# A helical minibinder against a CHAD domain-containing protein

The starting design is a 74-residue minibinder that lays two helices against a largely helical surface of a CHAD domain-containing protein from Desulfovibrionaceae. All structures and outcomes described here are computed predictions, unverified by experiment.

Target: MLAWLRKKWRHLADKRHLAREIHPETFRTMAAELAELAEVASKVRPEEQAFLLKARRIRREMQELGRMAARPEFRMLPSQKRLELRESLLSSREQLLKTLYDAPVVTTTRQ

Starting design: EEEEEEESPGFKKFKKKFKRILLFLPYLPIMLKILEKMKKEGKKGKGVSEEDLVEFVEEMDELFEKYVEKELNQ

The two are predicted to dock like this:
């Protein structure tokens, strides 16, 4: 009985964590972050016109995503589709950071 | 009987925009990697200029838009 209750409690906590990860505000925040990264990249690489064209495109698409995440219809999408979007955003953000900026100064502190 | 097959026109339009974003996100890192490769080849004196890179980006974006249009209209 106690083992069953402990297992059930952990399951509920996992479900609450997942709900926060696909909450519309999470996507608005991620989209705004990517739009900002694209804006900063444009200012750091002003002579690279091909990258500037892509950075402008990224900014426009992320601004559109932010508007979509604020719409009531966004919550009507299946949770699986919102999870798919989240994973794609995280992957794209990681690649964008690698492509637009060099590796940051290494911190020796293990975390 | 309740069926979830009938969708409002507004929701259908919203789903198209959502699908467009899902198609765009994988394209983003691929395009950036290709641009980096072409830039490196230009540095090796292969005659790839910034103007060539801009033209390439515009051509790839046009092709991508055609692909997206096909996917959204089936």
């Amino acid at each position: 009985m106690l083992a069953w209750l402990r297992k059930k409690w952990r399951h509920l906590a996992d479900k609450r964590h997942l709900a926060r990860e696909i909450h519309p505000e999470t996507f608005r925040t991620m989209a705004a972050e990517l739009a900002e990264l694209a804006e900063v990249a444009s200012k750091v690489r002003p002579e690279e016109q091909a990258f500037l064209l892509k950075a402008r495109r990224i900014r426009r698409e992320m601004q559109e995503l932010g508007r979509m995440a604020a719409r009531p219809e966004f919550r009507m999408l299946p949770s699986q589709k919102r999870l798919e979007l989240r994973e794609s955003l995280l992957s794209s953000r990681e690649q964008l950071l690698k492509t637009l900026y060099d590796a940051p100064v290494v911190t020796t502190t293990r975390q | 009987e309740e069926e979830e097959e009938e969708e409002s026109p507004g929701f259908k339009k919203f789903k198209k925009k959502f699908k467009r974003i899902l198609l765009f996100l994988p394209y983003l890192p691929i395009m950036l990697k290709i641009l980096e490769k072409m830039k490196k080849e230009g540095k090796k004196g292969k005659g790839v200029s910034e103007e060539d890179l801009v033209e390439f980006v515009e051509e790839m974006d046009e092709l991508f838009e055609k692909y997206v249009e096909k996917e959204l209209n089936q």

Residues belong to the binder unless identified as the target's. Along the first helix, F11, F14 and F18 gather around target L77, and a nonpolar stripe continues to L32 and L35 at target F51. The second helix rests V54 and V57 on target L53, while D61 and E65 form salt bridges with target K54 and R57.

## Step 1: F to R at position 24, Y to Q at 27, E to T at 36, V to W at 54

F24 lies against target R57 and E61, and V54 against target Q49, A50 and L53. Y27 and E36 only graze the surface. Per the model, binding moves downward from the starting design.

R24 forms a salt bridge with target E61 but leaves target R57, and the bulkier W54 keeps only target A50. Lost packing may outweigh the new charge pair.

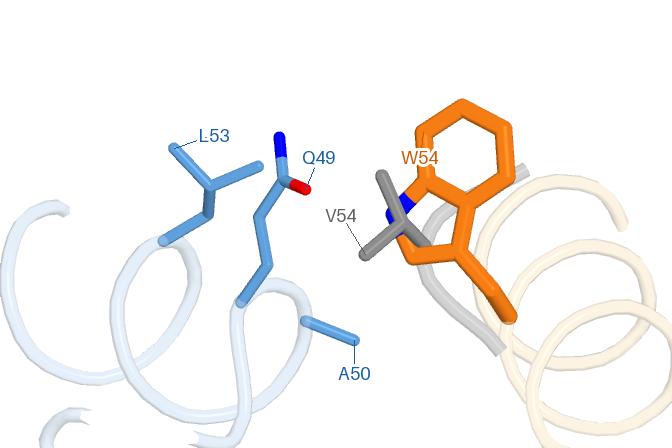
V to W at position 54 beside target Q49, A50 and L53, with the old side chain gray, the new orange and the target's residues blue. These views use one predicted model apiece and draw its polar contacts as dashes; the text follows the consensus of the predictions, so the two can differ.

## Step 2: F to H at position 14, K to I at 17, R to E at 20, L to M at 35

F14 nestles among target M68, R71, E73, F74 and L77. K17 touches target M68, R20 pairs with target E61, and L35 meets target A50 and F51. The starting design is by far the better predicted binder.

The variant cannot be placed reliably. Polar histidine may suit the largely nonpolar site poorly, though any of the mutations could contribute.

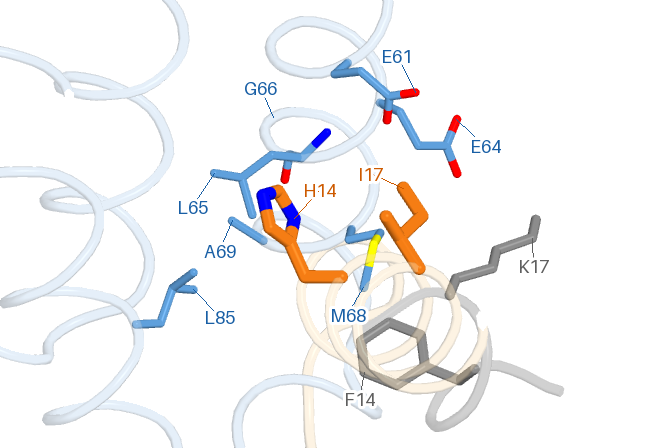
F to H at position 14 and K to I at 17, overlaid on the earlier pose near target E64, L65 and M68.

## Step 3: F to M at position 11, F to T at 14, E to L at 41, L to M at 53

F11 covers target E73, M76 and L77, adjoining the F14 site. E41 has no lasting contact, and L53 brushes target A50. Under these mutations, modelled binding is far worse.

No dependable pose emerges. Small, polar threonine probably cannot cover the surface that the F14 ring does.

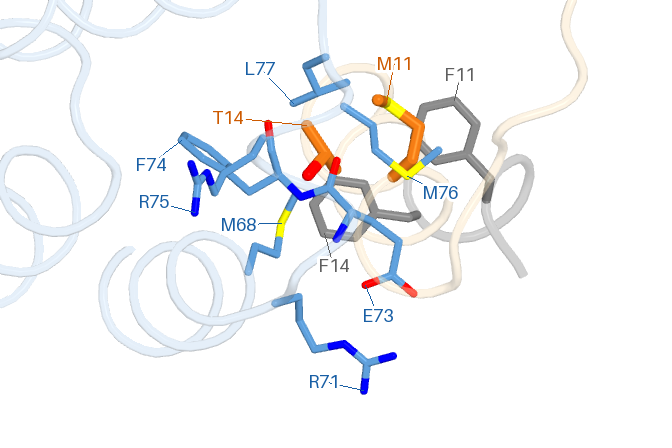
F to T at position 14 and F to M at 11, overlaid on the earlier pose near target E73, F74, M76 and L77.

## Step 4: F to T at position 14, Y to G at 27, M to N at 31, Y to W at 67

F14 occupies the patch around target F74. M31 leans on target K54, which Y27 skims, and Y67 is free of the interface. The variant is expected to bind much less tightly than the starting design.

Its placement is uncertain. Threonine is again a suspect, and glycine may also loosen the first helix.

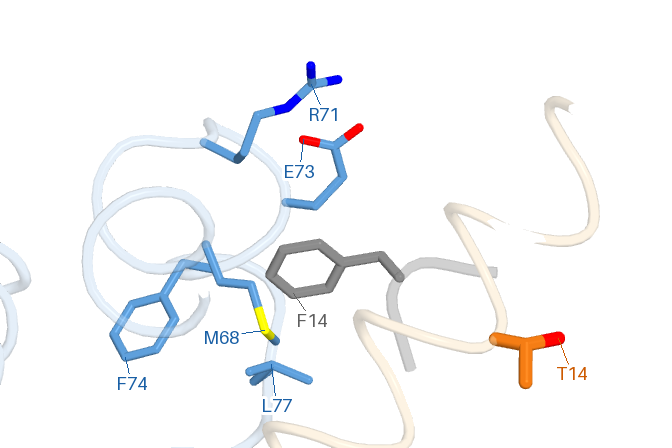
F to T at position 14, overlaid on the earlier pose near target M68, F74 and L77.

## Step 5: F to H at position 14, K to R at 17, D to Q at 61, E to Q at 65

F14 and K17 share target M68, while D61 and E65 pair with target K54 and R57. The mutations are predicted to render the binder far less potent.

The model settles on no trustworthy pose. Neutral glutamines cannot form salt bridges, which may compound the loss of phenylalanine.

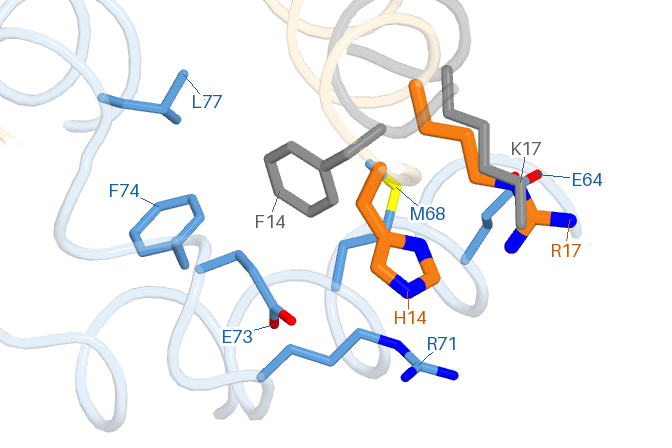
F to H at position 14 and K to R at 17, near target E64, M68 and F74.

## Step 6: L to F at position 28

L28 rests on target I58 alone. In the calculation, the mutation appears to boost binding, and it is carried forward.

F28 keeps that contact and adds target K54, S92 and L96, while nearby L32 gains target Q95 and L96. The broader ring probably fills space that leucine leaves open.

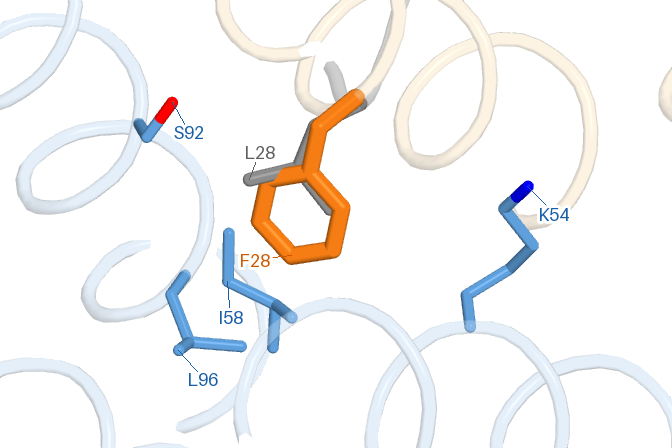
L to F at position 28, among target K54, I58, S92 and L96.

## Step 7: F to L at position 18, L to I at 22, F to L at 28, K to G at 44

F18 touches target M68, F74, L77, K81 and L85, and L22 meets target K81, E84 and L85. F28 spans the site just described, while K44 has no steady partner. Computed binding drops sharply from the best design so far.

L18 loses target F74 and K81, I22 keeps only target L85, and L28 only target I58. Thinner packing at all three sites is the likely cost.

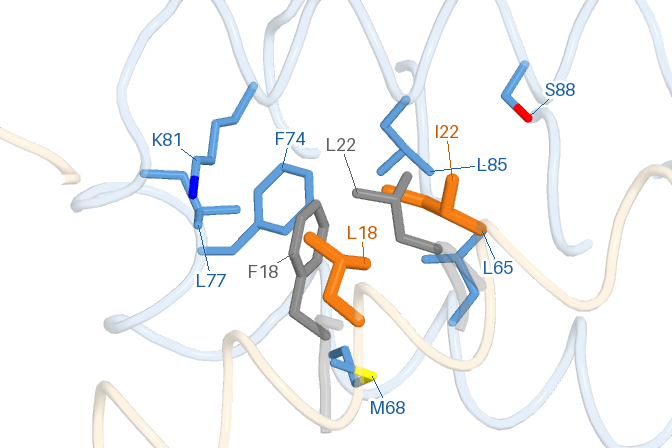
F to L at position 18 and L to I at 22, near target M68, F74, K81 and L85.

## Step 8: F to M at position 14, P to Y at 26, E to S at 50, L to I at 53

F14 sits by target F74, and E50 hydrogen-bonds to the backbone of target Q49 and A50. P26 and L53 make only glancing contact. Neither the variant nor the best design so far is clearly the better predicted binder, so the mutations are not kept.

M14 retains all of phenylalanine's partners, suggesting that a sizeable nonpolar side chain can serve without a ring. S50 loses the hydrogen bonds at no evident net cost.

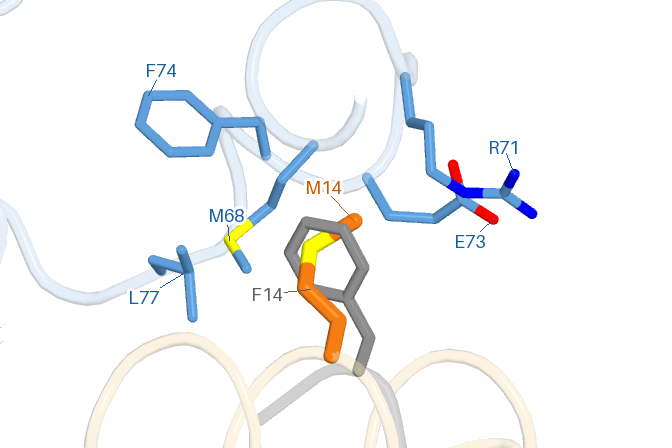
F to M at position 14, among target M68, R71, E73, F74 and L77.

## Step 9: E to M at position 1, P to V at 29, S to T at 49, L to M at 53

P29 lies on target S92 and Q95, L53 grazes target A50, and loop residues E1 and S49 have no stable contacts. Predicted binding is better, and all four mutations are carried forward.

V29 adds target S91 and the other three gain nothing, while L25 loses its contact with target M62 and its backbone hydrogen bond to target S92. Replacing proline may regularize the helix, but that mutation is not tested alone.

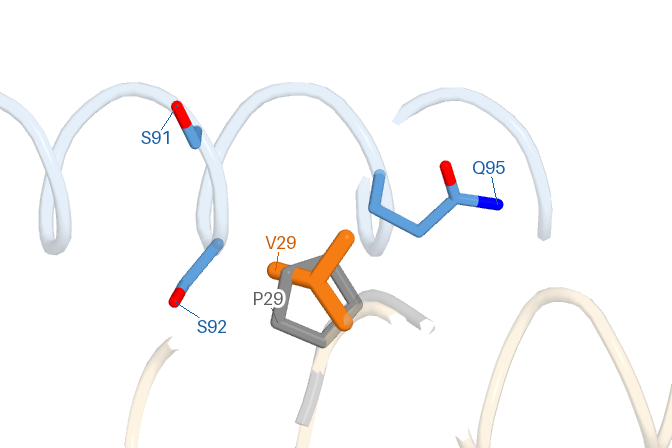
P to V at position 29, beside target S91, S92 and Q95.

## Step 10: F to Q at position 14, F to L at 18, Y to Q at 27, L to H at 32

F14 and F18 share target M68, F74 and L77. Y27 skims target K54, and L32 meets target F51, Q95 and L96. By the model's estimate, this variant may well bind far less tightly than the best design so far.

No reliable complex forms in the prediction, plausibly because polar side chains disrupt both ends of the nonpolar stripe.

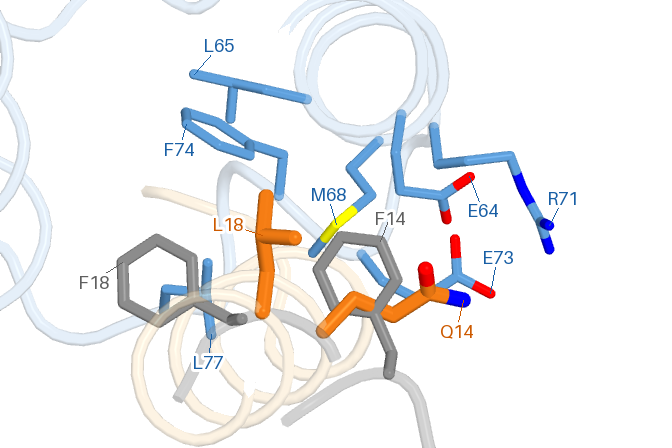
F to L at position 18 and F to Q at 14, overlaid on the earlier pose near target M68, F74 and L77.

## Step 11: K to E at position 13

K13 has no persistent target contact. The mutation is expected to leave the binder about equally potent, and is not kept. E13 also finds no partner, which probably explains why reversing the charge matters little.

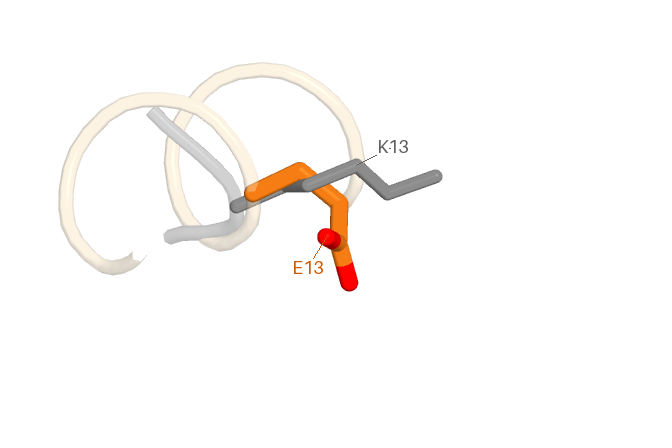
K to E at position 13, with no target residue close enough to draw.

## Step 12: F to W at position 11

F11 covers target E73, M76 and L77. The mutation appears neutral in the model and is set aside. W11 meets the same residues, so its larger ring seems to add little, and F18 loses target F74.

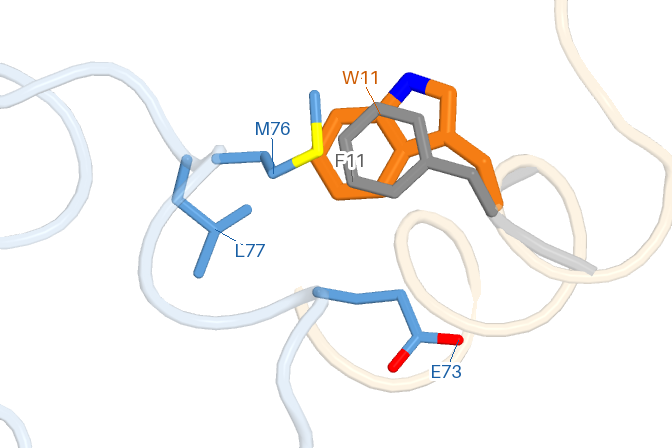
F to W at position 11, against target E73, M76 and L77.

## Step 13: F to M at position 11

F11 again starts on target E73, M76 and L77. Predicted binding moves neither clearly up nor down, and phenylalanine stays. M11 gives up target L77, suggesting that this contact is dispensable here.

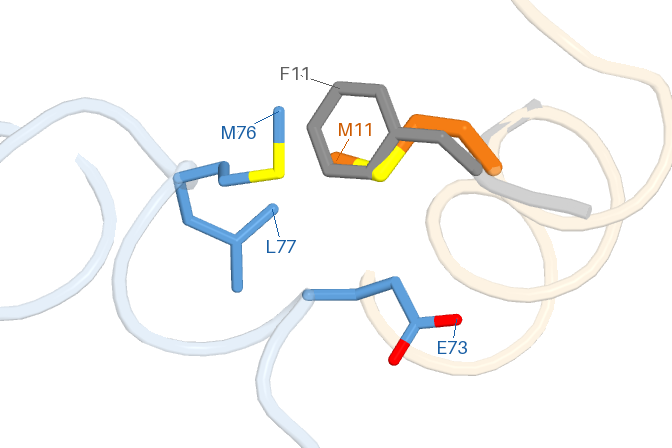
F to M at position 11, near target E73, M76 and L77.

## Step 14: V to A at position 68

V68, late in the second helix, has no steady target partner. The model favors neither design, so valine remains. A68 likewise stays off the interface, probably making its size unimportant.

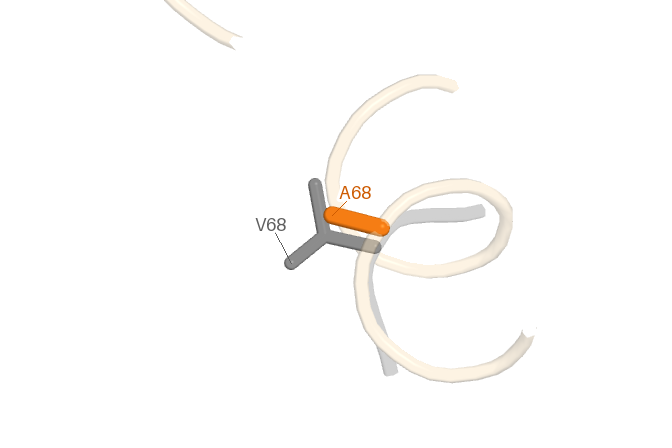
V to A at position 68, with no target residue close enough to draw.

## Step 15: E to N at position 58

E58, in the second helix, makes no lasting target contact. Computed binding is essentially unaffected, and the mutation is dropped. N58 merely brushes target L53, apparently too lightly to matter.

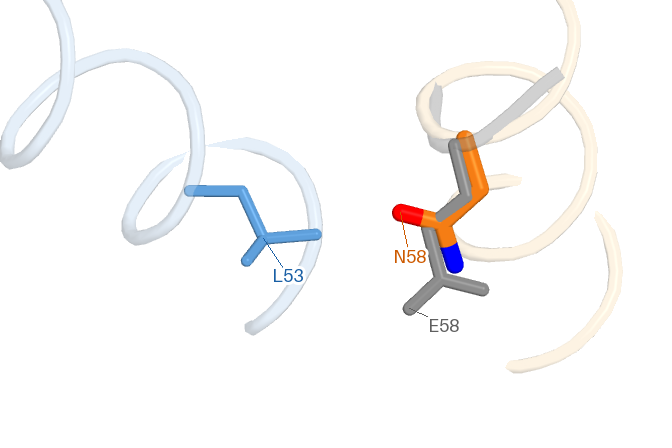
E to N at position 58, near target L53.

## Step 16: L to F at position 32, E to D at 36, E to P at 58, E to D at 65

L32 meets target F51, Q95 and L96. E36 and E65 pair with target R45 and R57, while E58 is unengaged. The variant is predicted to bind much less tightly than the best design so far.

F32 adds target K54 and T99, but V29 and K33 lose target Q95. D65 keeps its salt bridge, whereas D36 does not. These losses, with proline possibly distorting the second helix, may outweigh the added packing.

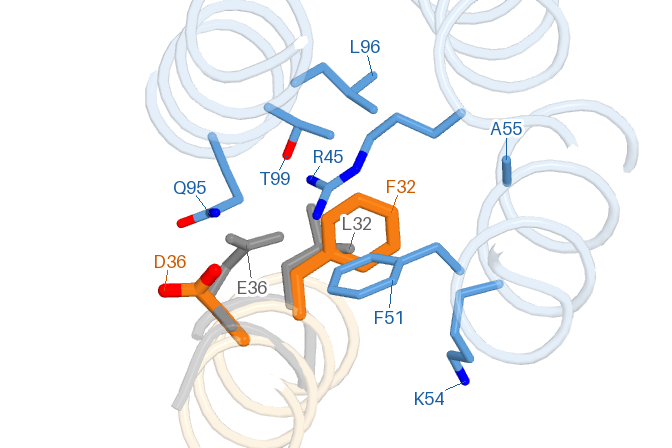
L to F at position 32 and E to D at 36, near target R45, F51, Q95 and L96.

## Step 17: L to Y at position 25, F to V at 28, K to Q at 39, E to W at 65

L25 rests on target S88 and L89, and F28 reaches from target I58 to target L96. K39 and E65 pair with target E48 and R57. In the model, the mutations render the binder far less potent.

The pose is unresolved. Tyrosine may crowd its site and valine underfill its own, while neither Q39 nor W65 can form a salt bridge.

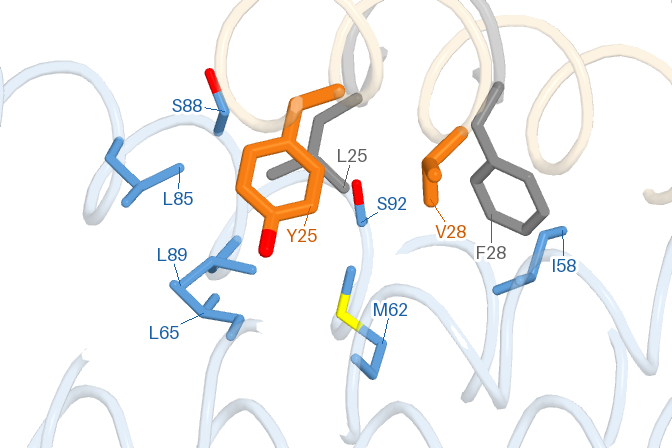
L to Y at position 25 and F to V at 28, near target I58, S88, L89 and S92.

## The final design and what the target wants

The best design overall combines steps 6 and 9, carrying M1, F28, V29, T49 and M53. It is predicted to bind far better than the starting design, with a confidently modelled interface.

Final design: MEEEEEESPGFKKFKKKFKRILLFLPYFVIMLKILEKMKKEGKKGKGVTEEDMVEFVEEMDELFEKYVEKELNQ

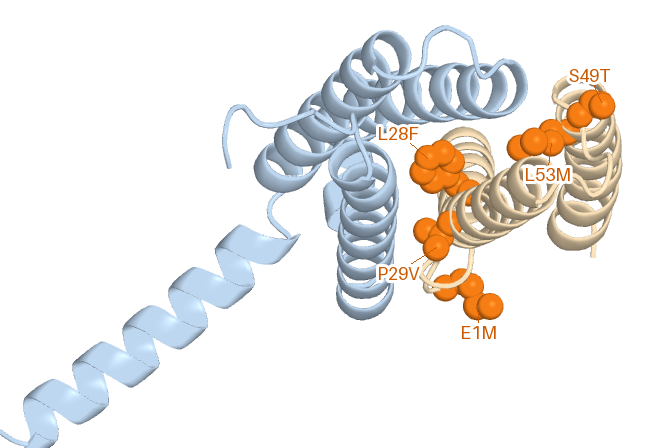
The final complex, with the target pale blue, the binder pale orange and side chains that differ from the start as orange spheres.

The predictions favor a continuous nonpolar face on the first helix, built from F14, F18, I21, L22, F24, L25, F28 and L32. Phenylalanine at 28 is the clearest lesson, because its benefit appears in isolation. Position 14 seems to need nonpolar bulk, from phenylalanine or methionine, while position 11 accepts either of these or tryptophan. Valine may suit position 29 better than proline.

Around this face, the favored design keeps V54 and V57 against the target and pairs E36, K39, D61 and E65 with target R45, E48, K54 and R57, respectively. The predictions disfavor polar residues at 14, smaller side chains at 18 and 28, and new glycine or proline in the contacting stretches of helix, although these cautions rest mostly on mutations made in combination.